Biochemist: The target is a BRCT domain of Yarrowia lipolytica DNA ligase 4, an enzyme that seals double-strand breaks. Its site combines an exposed loop with a neighbouring helical face.

The target sequence: RPTSVFKATSFAVLSDMSSPRYMSKAAVENLIKKHGGTVFQTVEGPHTIPVADTRTIKVQALTKRVHGVDVIRPNWLLDCINEEKLVALEPRNL

The starting antibody Fv: VH: QVQLQQSGSEMARPGASVKLPCKASGDTSFTKWFHWVKQRHGHGPEWIGNILPLVEFINYAEKFKNKVTLTVDRSSRTVYMHLSRLTSEDSAVYYCTRGNNNGAMGYWGQGTSLTVSS VL: DILMTQTPLSLPVSLGDQASISCRSSQNLVGSDGTILLEWYLQRPGQSPKLLIYKASNRASGVPDRFSGSGSGTDFTLKISRVEAEDLGIYYCFQSLQYPATFGGGTKLEIK

Here is the predicted structure of the unmutated complex.
Amino acid sequence: RPTSVFKATSFAVLSDMSSPRYMSKAAVENLIKKHGGTVFQTVEGPHTIPVADTRTIKVQALTKRVHGVDVIRPNWLLDCINEEKLVALEPRNL
Amino acid sequence: QVQLQQSGSEMARPGASVKLPCKASGDTSFTKWFHWVKQRHGHGPEWIGNILPLVEFINYAEKFKNKVTLTVDRSSRTVYMHLSRLTSEDSAVYYCTRGNNNGAMGYWGQGTSLTVSS
Amino acid sequence: DILMTQTPLSLPVSLGDQASISCRSSQNLVGSDGTILLEWYLQRPGQSPKLLIYKASNRASGVPDRFSGSGSGTDFTLKISRVEAEDLGIYYCFQSLQYPATFGGGTKLEIK
Repeated sequence: RPTSVFKATSFAVLSDMSSPRYMSKAAVENLIKKHGGTVFQTVEGPHTIPVADTRTIKVQALTKRVHGVDVIRPNWLLDCINEEKLVALEPRNL
Repeated sequence: QVQLQQSGSEMARPGASVKLPCKASGDTSFTKWFHWVKQRHGHGPEWIGNILPLVEFINYAEKFKNKVTLTVDRSSRTVYMHLSRLTSEDSAVYYCTRGNNNGAMGYWGQGTSLTVSS
Repeated sequence: DILMTQTPLSLPVSLGDQASISCRSSQNLVGSDGTILLEWYLQRPGQSPKLLIYKASNRASGVPDRFSGSGSGTDFTLKISRVEAEDLGIYYCFQSLQYPATFGGGTKLEIK
């Protein structure tokens, strides 16, 4: 069941919602780690993929600081796990 | 494009348990949240809980936590709601729904009518 | 739990009338990013609910432009500019900001 699909891939989860629509930050982080990824609490450089389901204060600060950065929704992580490979980004993932 | 197939009617006696299926068809349906909604005759709907089937992440409304168990069979693409210790209060239509790309419950099954009677 | 209160309980109309339905939440439905987690559903007689509006004001796919949603904070409104027969049924507002997600009590749109 666990895959290694996120091997050598680093993420920072920038949203935390206790809501029926979203996985919590802890749940998303655990999912990333379970599938071989590395988690940081902040964007640690150009190779850290920012992940959020909502435009939190952290997301807003990041997008003001880093021009053109794409913040990825957790649904992309699920797509990758389902396909057992990193899949192309589509508009629904942003 | 996404279809949620539920059983039409279920009958049970008080004290029994029942397992309500929701069979999904369509692309990527197991990467989205499935929700269950209870609606007693003459009443508004109540959200019961949800499951993210690919990873089996499950949430319950506190009211239903000791009544309901959500499970999934990935091979049959079916989400199940288990109801235990049935009483007449459990007689209702139970809807299975799935989130769309906007996160809202855009897809609804036709509902299962559960009747609990002695 | 967030209480969702709808008014009126019953809204009798003639076809072609404008209709306005109110929903009030016991807590602010605006998340930290400004997203409003308020939806509207229509349940026609004998049918499953159908999504009409998400994020307070966005029409779901296939929903006619005579439906419009508005509001922020705790006060929300659904308007139908020209009621048609297919619009009759019970309208529910719904929040998904907090567990448990909750529905309003409903507003029945019916012919007077």

Structural biologist: The structures and the effect of every sequence change are computed, not measured. Numbering runs sequentially along each chain, without an antibody scheme. Binder residues carry VH or VL, and all others are the target's. The loop spans M17 to M23, and the helical face includes L78, I81 and N82. Each variant is compared with the incumbent, the best design so far.

Biochemist: What about VH L52I with VL Q98K? VH L52 packs against M23 and L78, while VL Q98 grazes S18 and P20.

Structural biologist: The pair is predicted to improve binding and becomes the incumbent. VH I52 keeps both hydrophobic partners, and VL K98 only brushes the loop. Isoleucine may fit that patch better, though the contacts show no clear cause.

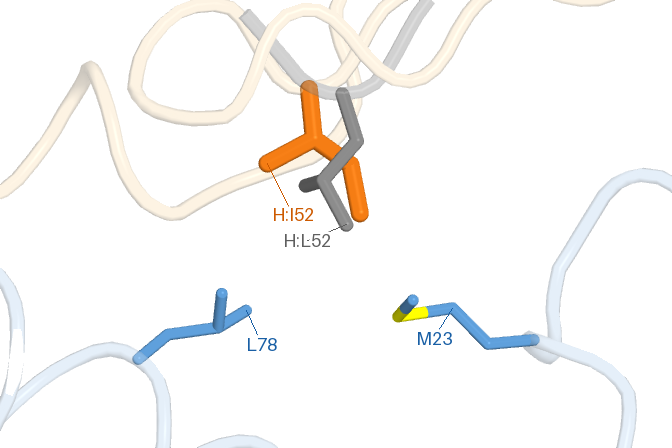
VH L52I beside target M23 and L78, with the old side chain gray, the new one orange and target residues blue. Each close-up shows one of several predicted models, with close polar atoms joined by dashes; a bond that most other predictions lack is treated as absent in the text.

Biochemist: And VH T31P with VL A101K? The threonine rests on L78 and N82, the alanine on P20.

Structural biologist: Predicted affinity decreases sharply, and no reliable pose emerges. Proline could distort CDR-H1, or lysine could crowd P20.

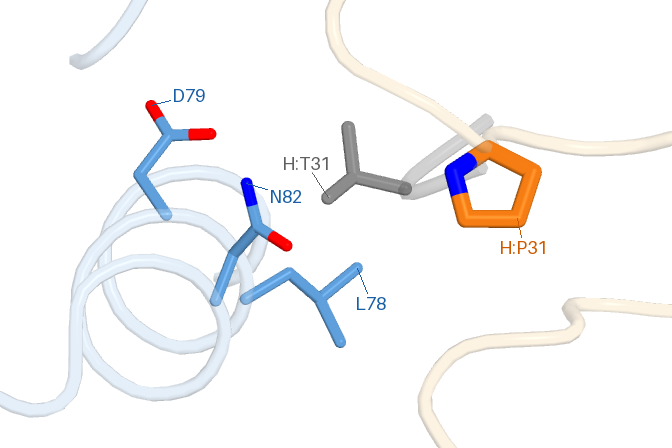
VH T31P, overlaid on the earlier pose, near target L78, D79 and N82.

Biochemist: Take VL L37Y, VL K55R and VL Y99W. The leucine touches R21, and the lysine puts a like charge near it. The tyrosine covers S18 to P20 and hydrogen-bonds to the S19 backbone.

Structural biologist: Together they are predicted to impair binding severely. VL Y37 adds a hydrogen bond to Y22, VL R55 has no steady partner, and VL W99 loses S18. The pose shifts and VH L54 leaves I81, perhaps because the larger rings displace the target.

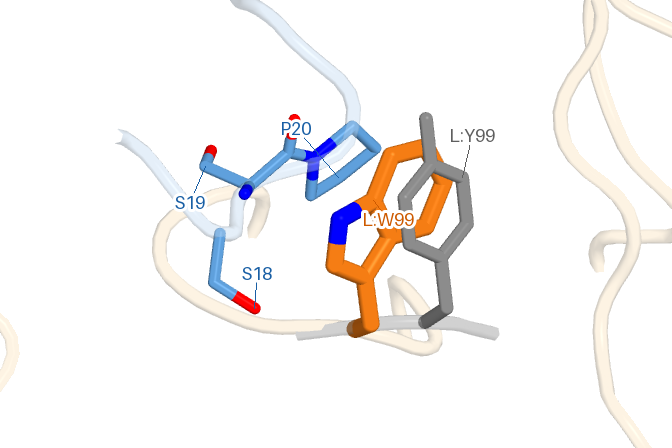
VL Y99W beside target S18, S19 and P20.

Biochemist: What if VL Y99I replaces that tyrosine, alongside VH N50T? The asparagine hydrogen-bonds to the P20 backbone.

Structural biologist: This is predicted to destabilize the complex greatly, leaving its placement uncertain. Both edits may remove bonds to the loop's backbone: threonine has a shorter reach, and isoleucine has no polar group.

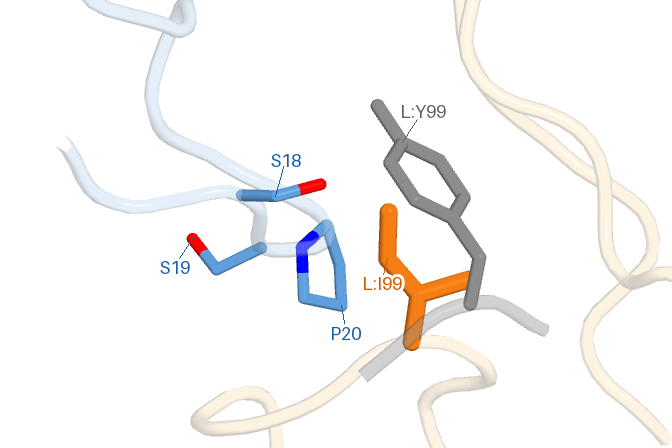
VL Y99I with target S18, S19 and P20.

Biochemist: How about VH I52Y, VL S32Y and VL E39L? The isoleucine sits on M23 and L78, the serine skims M17, and the glutamate lightly touches R21.

Structural biologist: Predicted affinity decreases steeply, with no dependable pose. The tyrosines may be too bulky, and leucine removes a negative charge beside R21.

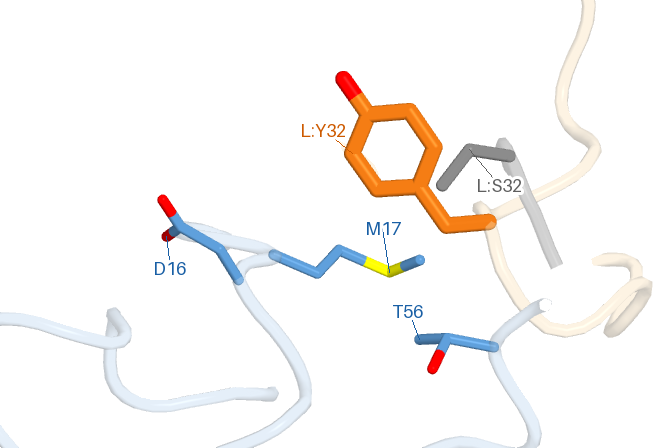
VL S32Y, overlaid on the earlier pose, near target D16, M17 and T56.

Biochemist: Suppose VH I52V shortens that isoleucine, together with VL S96F. The serine's backbone hydrogen-bonds to S19.

Structural biologist: They are predicted to diminish binding greatly, and the model cannot place the antibody with confidence. Phenylalanine may crowd the loop, or valine may underfill the hydrophobic patch.

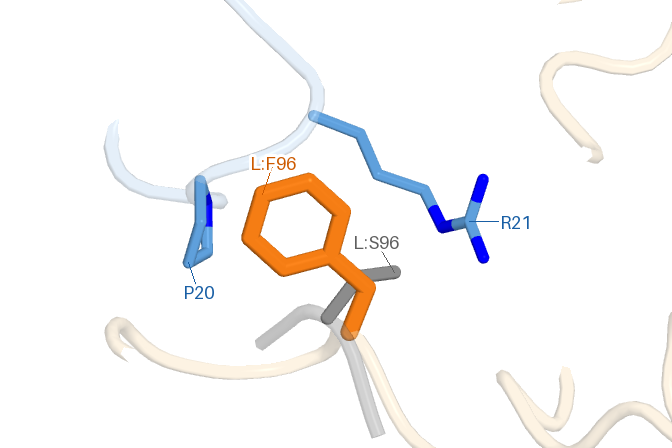
VL S96F near target P20 and R21.

Biochemist: What of VH F57I with VH N101E? The phenylalanine lies against M23 and A27, and the asparagine has no steady partner.

Structural biologist: This variant is predicted to boost binding and takes over as incumbent. VH I57 keeps only M23, and VH E101 makes no lasting contact. VL L97 gains a backbone hydrogen bond to S19, while VH W33 stops packing against R21. The loop may settle differently, but the cause is unclear.

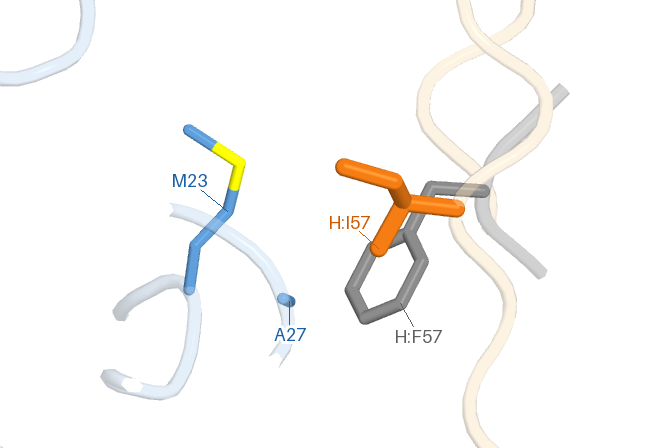
VH F57I beside target M23 and A27.

Biochemist: Then VH L54A with VL L97F? The first leucine contacts I81 and N82, and the second makes that bond to S19.

Structural biologist: Predicted affinity decreases. VH A54 hardly reaches N82, and VL F97 grazes S18 and S19 without the bond. Lost grip on either helix or loop could account for it.

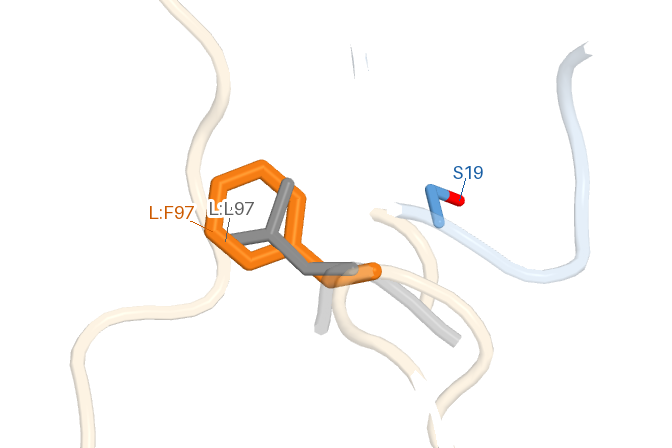
VL L97F next to target S19.

Biochemist: Consider VH S29Q, VH E56D and VL D33E. The serine brushes N82, the glutamate has no steady contact, and the aspartate lies against T54 and R55.

Structural biologist: Predicted binding is essentially unchanged, so the incumbent stays. VL E33 keeps the same partners, and neither new VH residue engages the target. These look like tolerant edge positions.

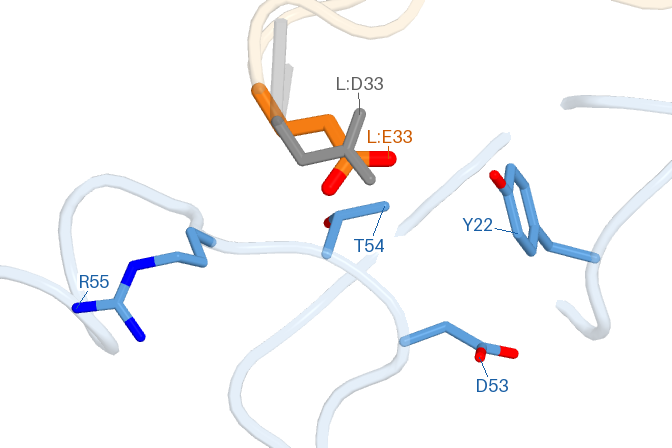
VL D33E among target Y22, D53, T54 and R55.

Biochemist: And VL D33H at that same aspartate, with VL Y99I again removing the tyrosine over S18 to P20?

Structural biologist: Predicted affinity holds about level, and neither edit is kept. VL H33 touches M17 and T54. VL I99 keeps S19 and P20 without the hydrogen bond, while VH W33 and VL S96 gain packing against R21. The tyrosine seems dispensable, which casts suspicion on VH N50T in the earlier pairing, although the backgrounds differ.

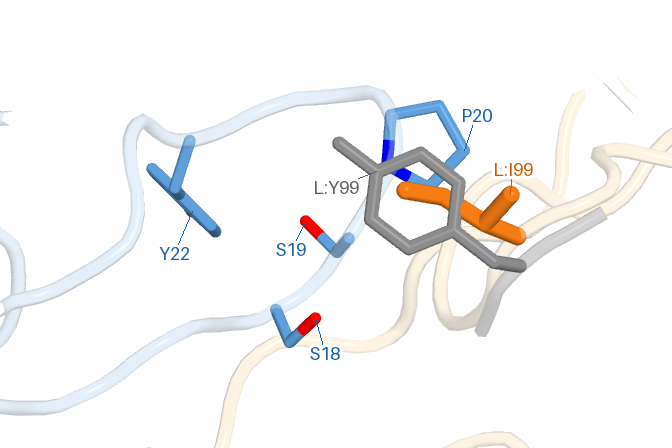
VL Y99I near target S18, S19, P20 and Y22.

Biochemist: What about VH F30L with VL S96A? The phenylalanine has no regular partner, and the serine hydrogen-bonds to S19 and R21.

Structural biologist: No real change in binding is predicted, and the incumbent remains. VH L30 stays off the target, and VL A96 simply packs against R21. VH N102, VL L37 and VL L97 also lose loop contacts. Smallness may matter more than the hydroxyl at VL 96.

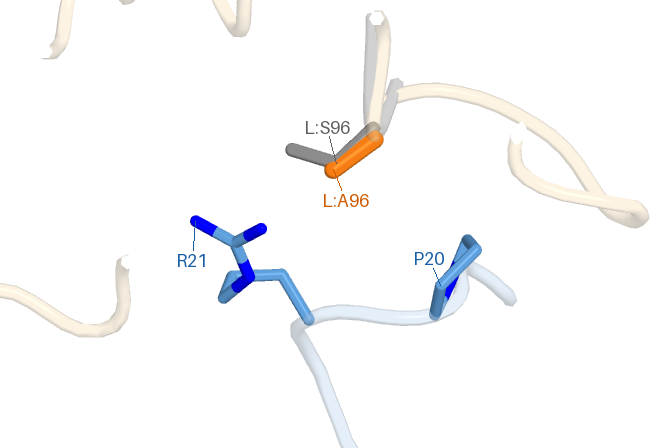
VL S96A beside target P20 and R21.

Biochemist: How do VH L54T and VL L37F fare? One leucine meets I81 and N82, the other R21.

Structural biologist: They are predicted to destabilize the complex severely, and no trustworthy pose remains. Threonine may cover the helix poorly, or the new ring may crowd the loop.

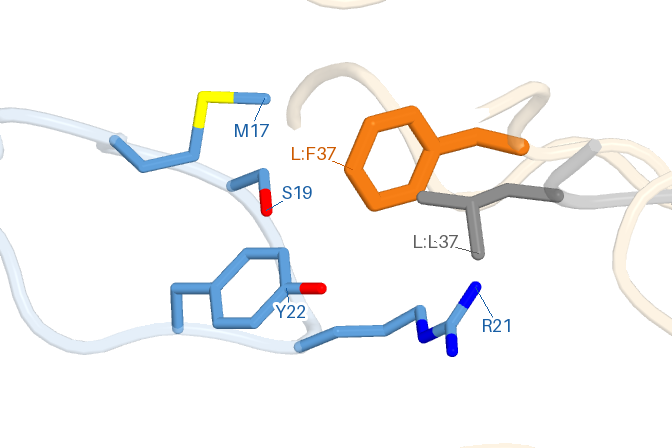
VL L37F among target M17, S19, R21 and Y22.

Biochemist: Take VH K32Y, VH N102D and VL T35I. The lysine has no steady contact, the asparagine's backbone bonds to R21, and the threonine skims Y22.

Structural biologist: Predicted affinity increases, making this the incumbent. VH Y32 hydrogen-bonds to R92, and VH E101 now forms a salt bridge with it. VH D102 keeps the backbone bond, VL I35 has no steady partner, and VL S96 and VL L97 lose their bonds to S19. Removing a positive charge and adding a negative one plausibly suits this arginine-bearing site.

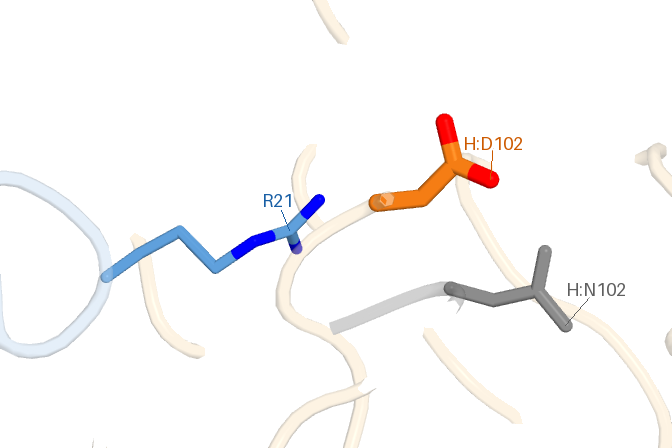
VH N102D next to target R21.

Biochemist: What about VH W33Q with VH L54Y? The tryptophan bonds to the R21 backbone and touches M23. The leucine spans L78, I81 and N82.

Structural biologist: The pair is predicted to impair binding heavily, with no credible pose. Glutamine gives up a broad aromatic surface, and tyrosine may not fit against the helix.

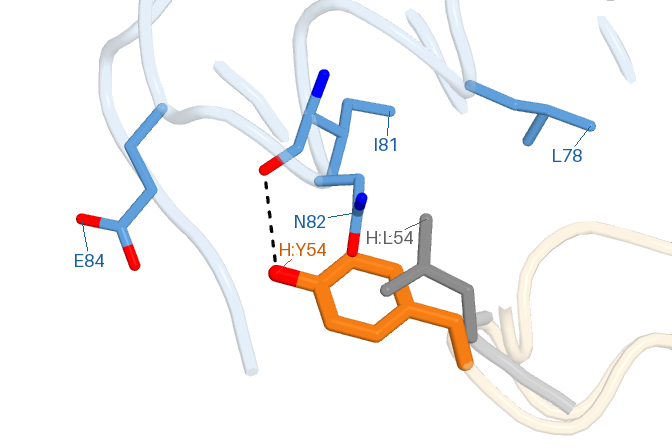
VH L54Y near target L78, I81, N82 and E84.

Biochemist: And VL L37F with VH D102Y? The leucine packs against R21, and the aspartate's backbone bonds to it.

Structural biologist: This is predicted to diminish binding. VL F37 reaches M17, R21 and Y22, and VH Y102 keeps the backbone bond, but both links to R92 disappear, which may explain the drop. Since a pose survives here with VL F37, VH L54T looks the likelier cause of the earlier collapse.

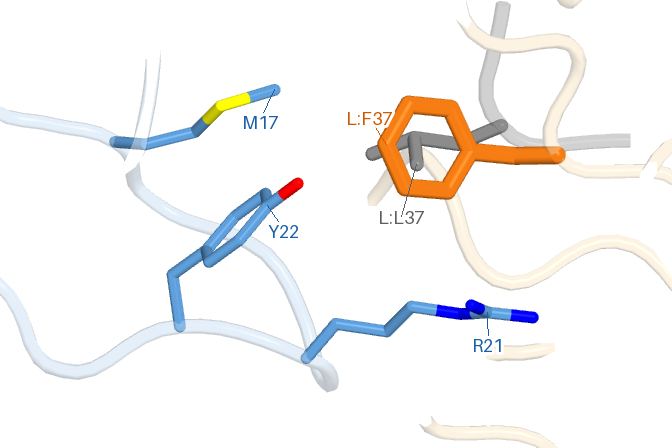
VL L37F beside target M17, R21 and Y22.

Biochemist: Consider VH G99A with VL Y99K. The glycine has no steady contact, while the tyrosine still covers S18 to P20 and bonds to S19.

Structural biologist: These edits are predicted to stabilize the complex, giving a new incumbent. VH A99 makes no lasting contact, and VL K99 touches only P20, which VL A101 leaves. VH W33 gains Y22, and VL S96 regains its bond to S19. Alanine might stiffen CDR-H3, or removing the ring might let the target loop settle.

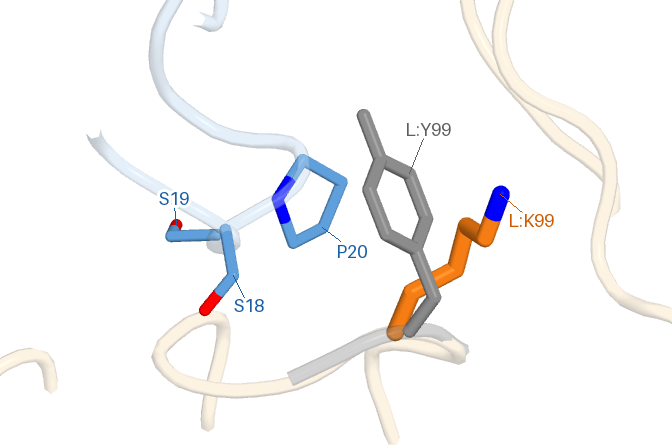
VL Y99K with target S18, S19 and P20.

Biochemist: What of VH W33Y with VH G103P? The tryptophan lies along R21 to M23 and bonds to the R21 backbone. The glycine's backbone also bonds to R21.

Structural biologist: The variant is predicted to improve binding and becomes the incumbent. VH Y33 packs against R21 and Y22, bonding to the Y22 backbone. VH P103 keeps the R21 bond and adds packing on Y22. VH V55 gains I81, VL I35 reaches T54, and VL D33 hydrogen-bonds to T54. The two rings may cradle Y22, with proline steadying CDR-H3.

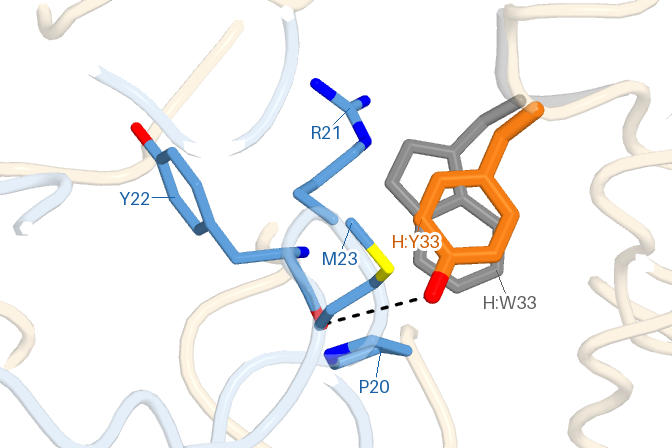
VH W33Y beside target P20, R21, Y22 and M23.

Biochemist: Which design comes out best overall?

Structural biologist: That one, with a confidently modelled interface and predicted binding far better than at the start. It carries VH K32Y, W33Y, L52I, F57I, G99A, N101E, N102D and G103P, plus VL T35I, Q98K and Y99K. They arrive in groups, so none earns individual credit.

Its sequence: VH: QVQLQQSGSEMARPGASVKLPCKASGDTSFTYYFHWVKQRHGHGPEWIGNIIPLVEIINYAEKFKNKVTLTVDRSSRTVYMHLSRLTSEDSAVYYCTRANEDPAMGYWGQGTSLTVSS VL: DILMTQTPLSLPVSLGDQASISCRSSQNLVGSDGIILLEWYLQRPGQSPKLLIYKASNRASGVPDRFSGSGSGTDFTLKISRVEAEDLGIYYCFQSLKKPATFGGGTKLEIK

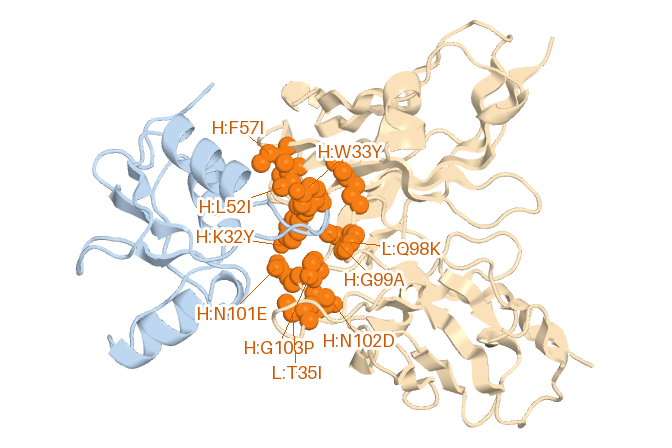
The final complex, with the target pale blue, the binder pale orange and side chains that differ from the start as orange spheres.

Biochemist: So what does this target want from a binder?

Structural biologist: The predictions favor medium aliphatic side chains at VH 52, 54, 55 and 57, covering M23, L31, L78 and I81, with VH T31 against L78 and N82. Along the loop, they favor VH W47 against P20 and VH N50 bonding to its backbone, an aromatic at VH 33 with VH P103 around R21 and Y22, and a small residue at VL 96. Acids meet the arginines: VL E39 pairs with R21, VH E101 with R92, and VH E56 with R1. VL 33 and VL 99 accept some variety.

With the caveat that edits come grouped, the predictions argue against shrinking VH L54, altering VH N50, removing the ring at VH 33 or the charge at VL 39, and adding bulky aromatics at VH 52, VH 54, VL 37 or VL 96.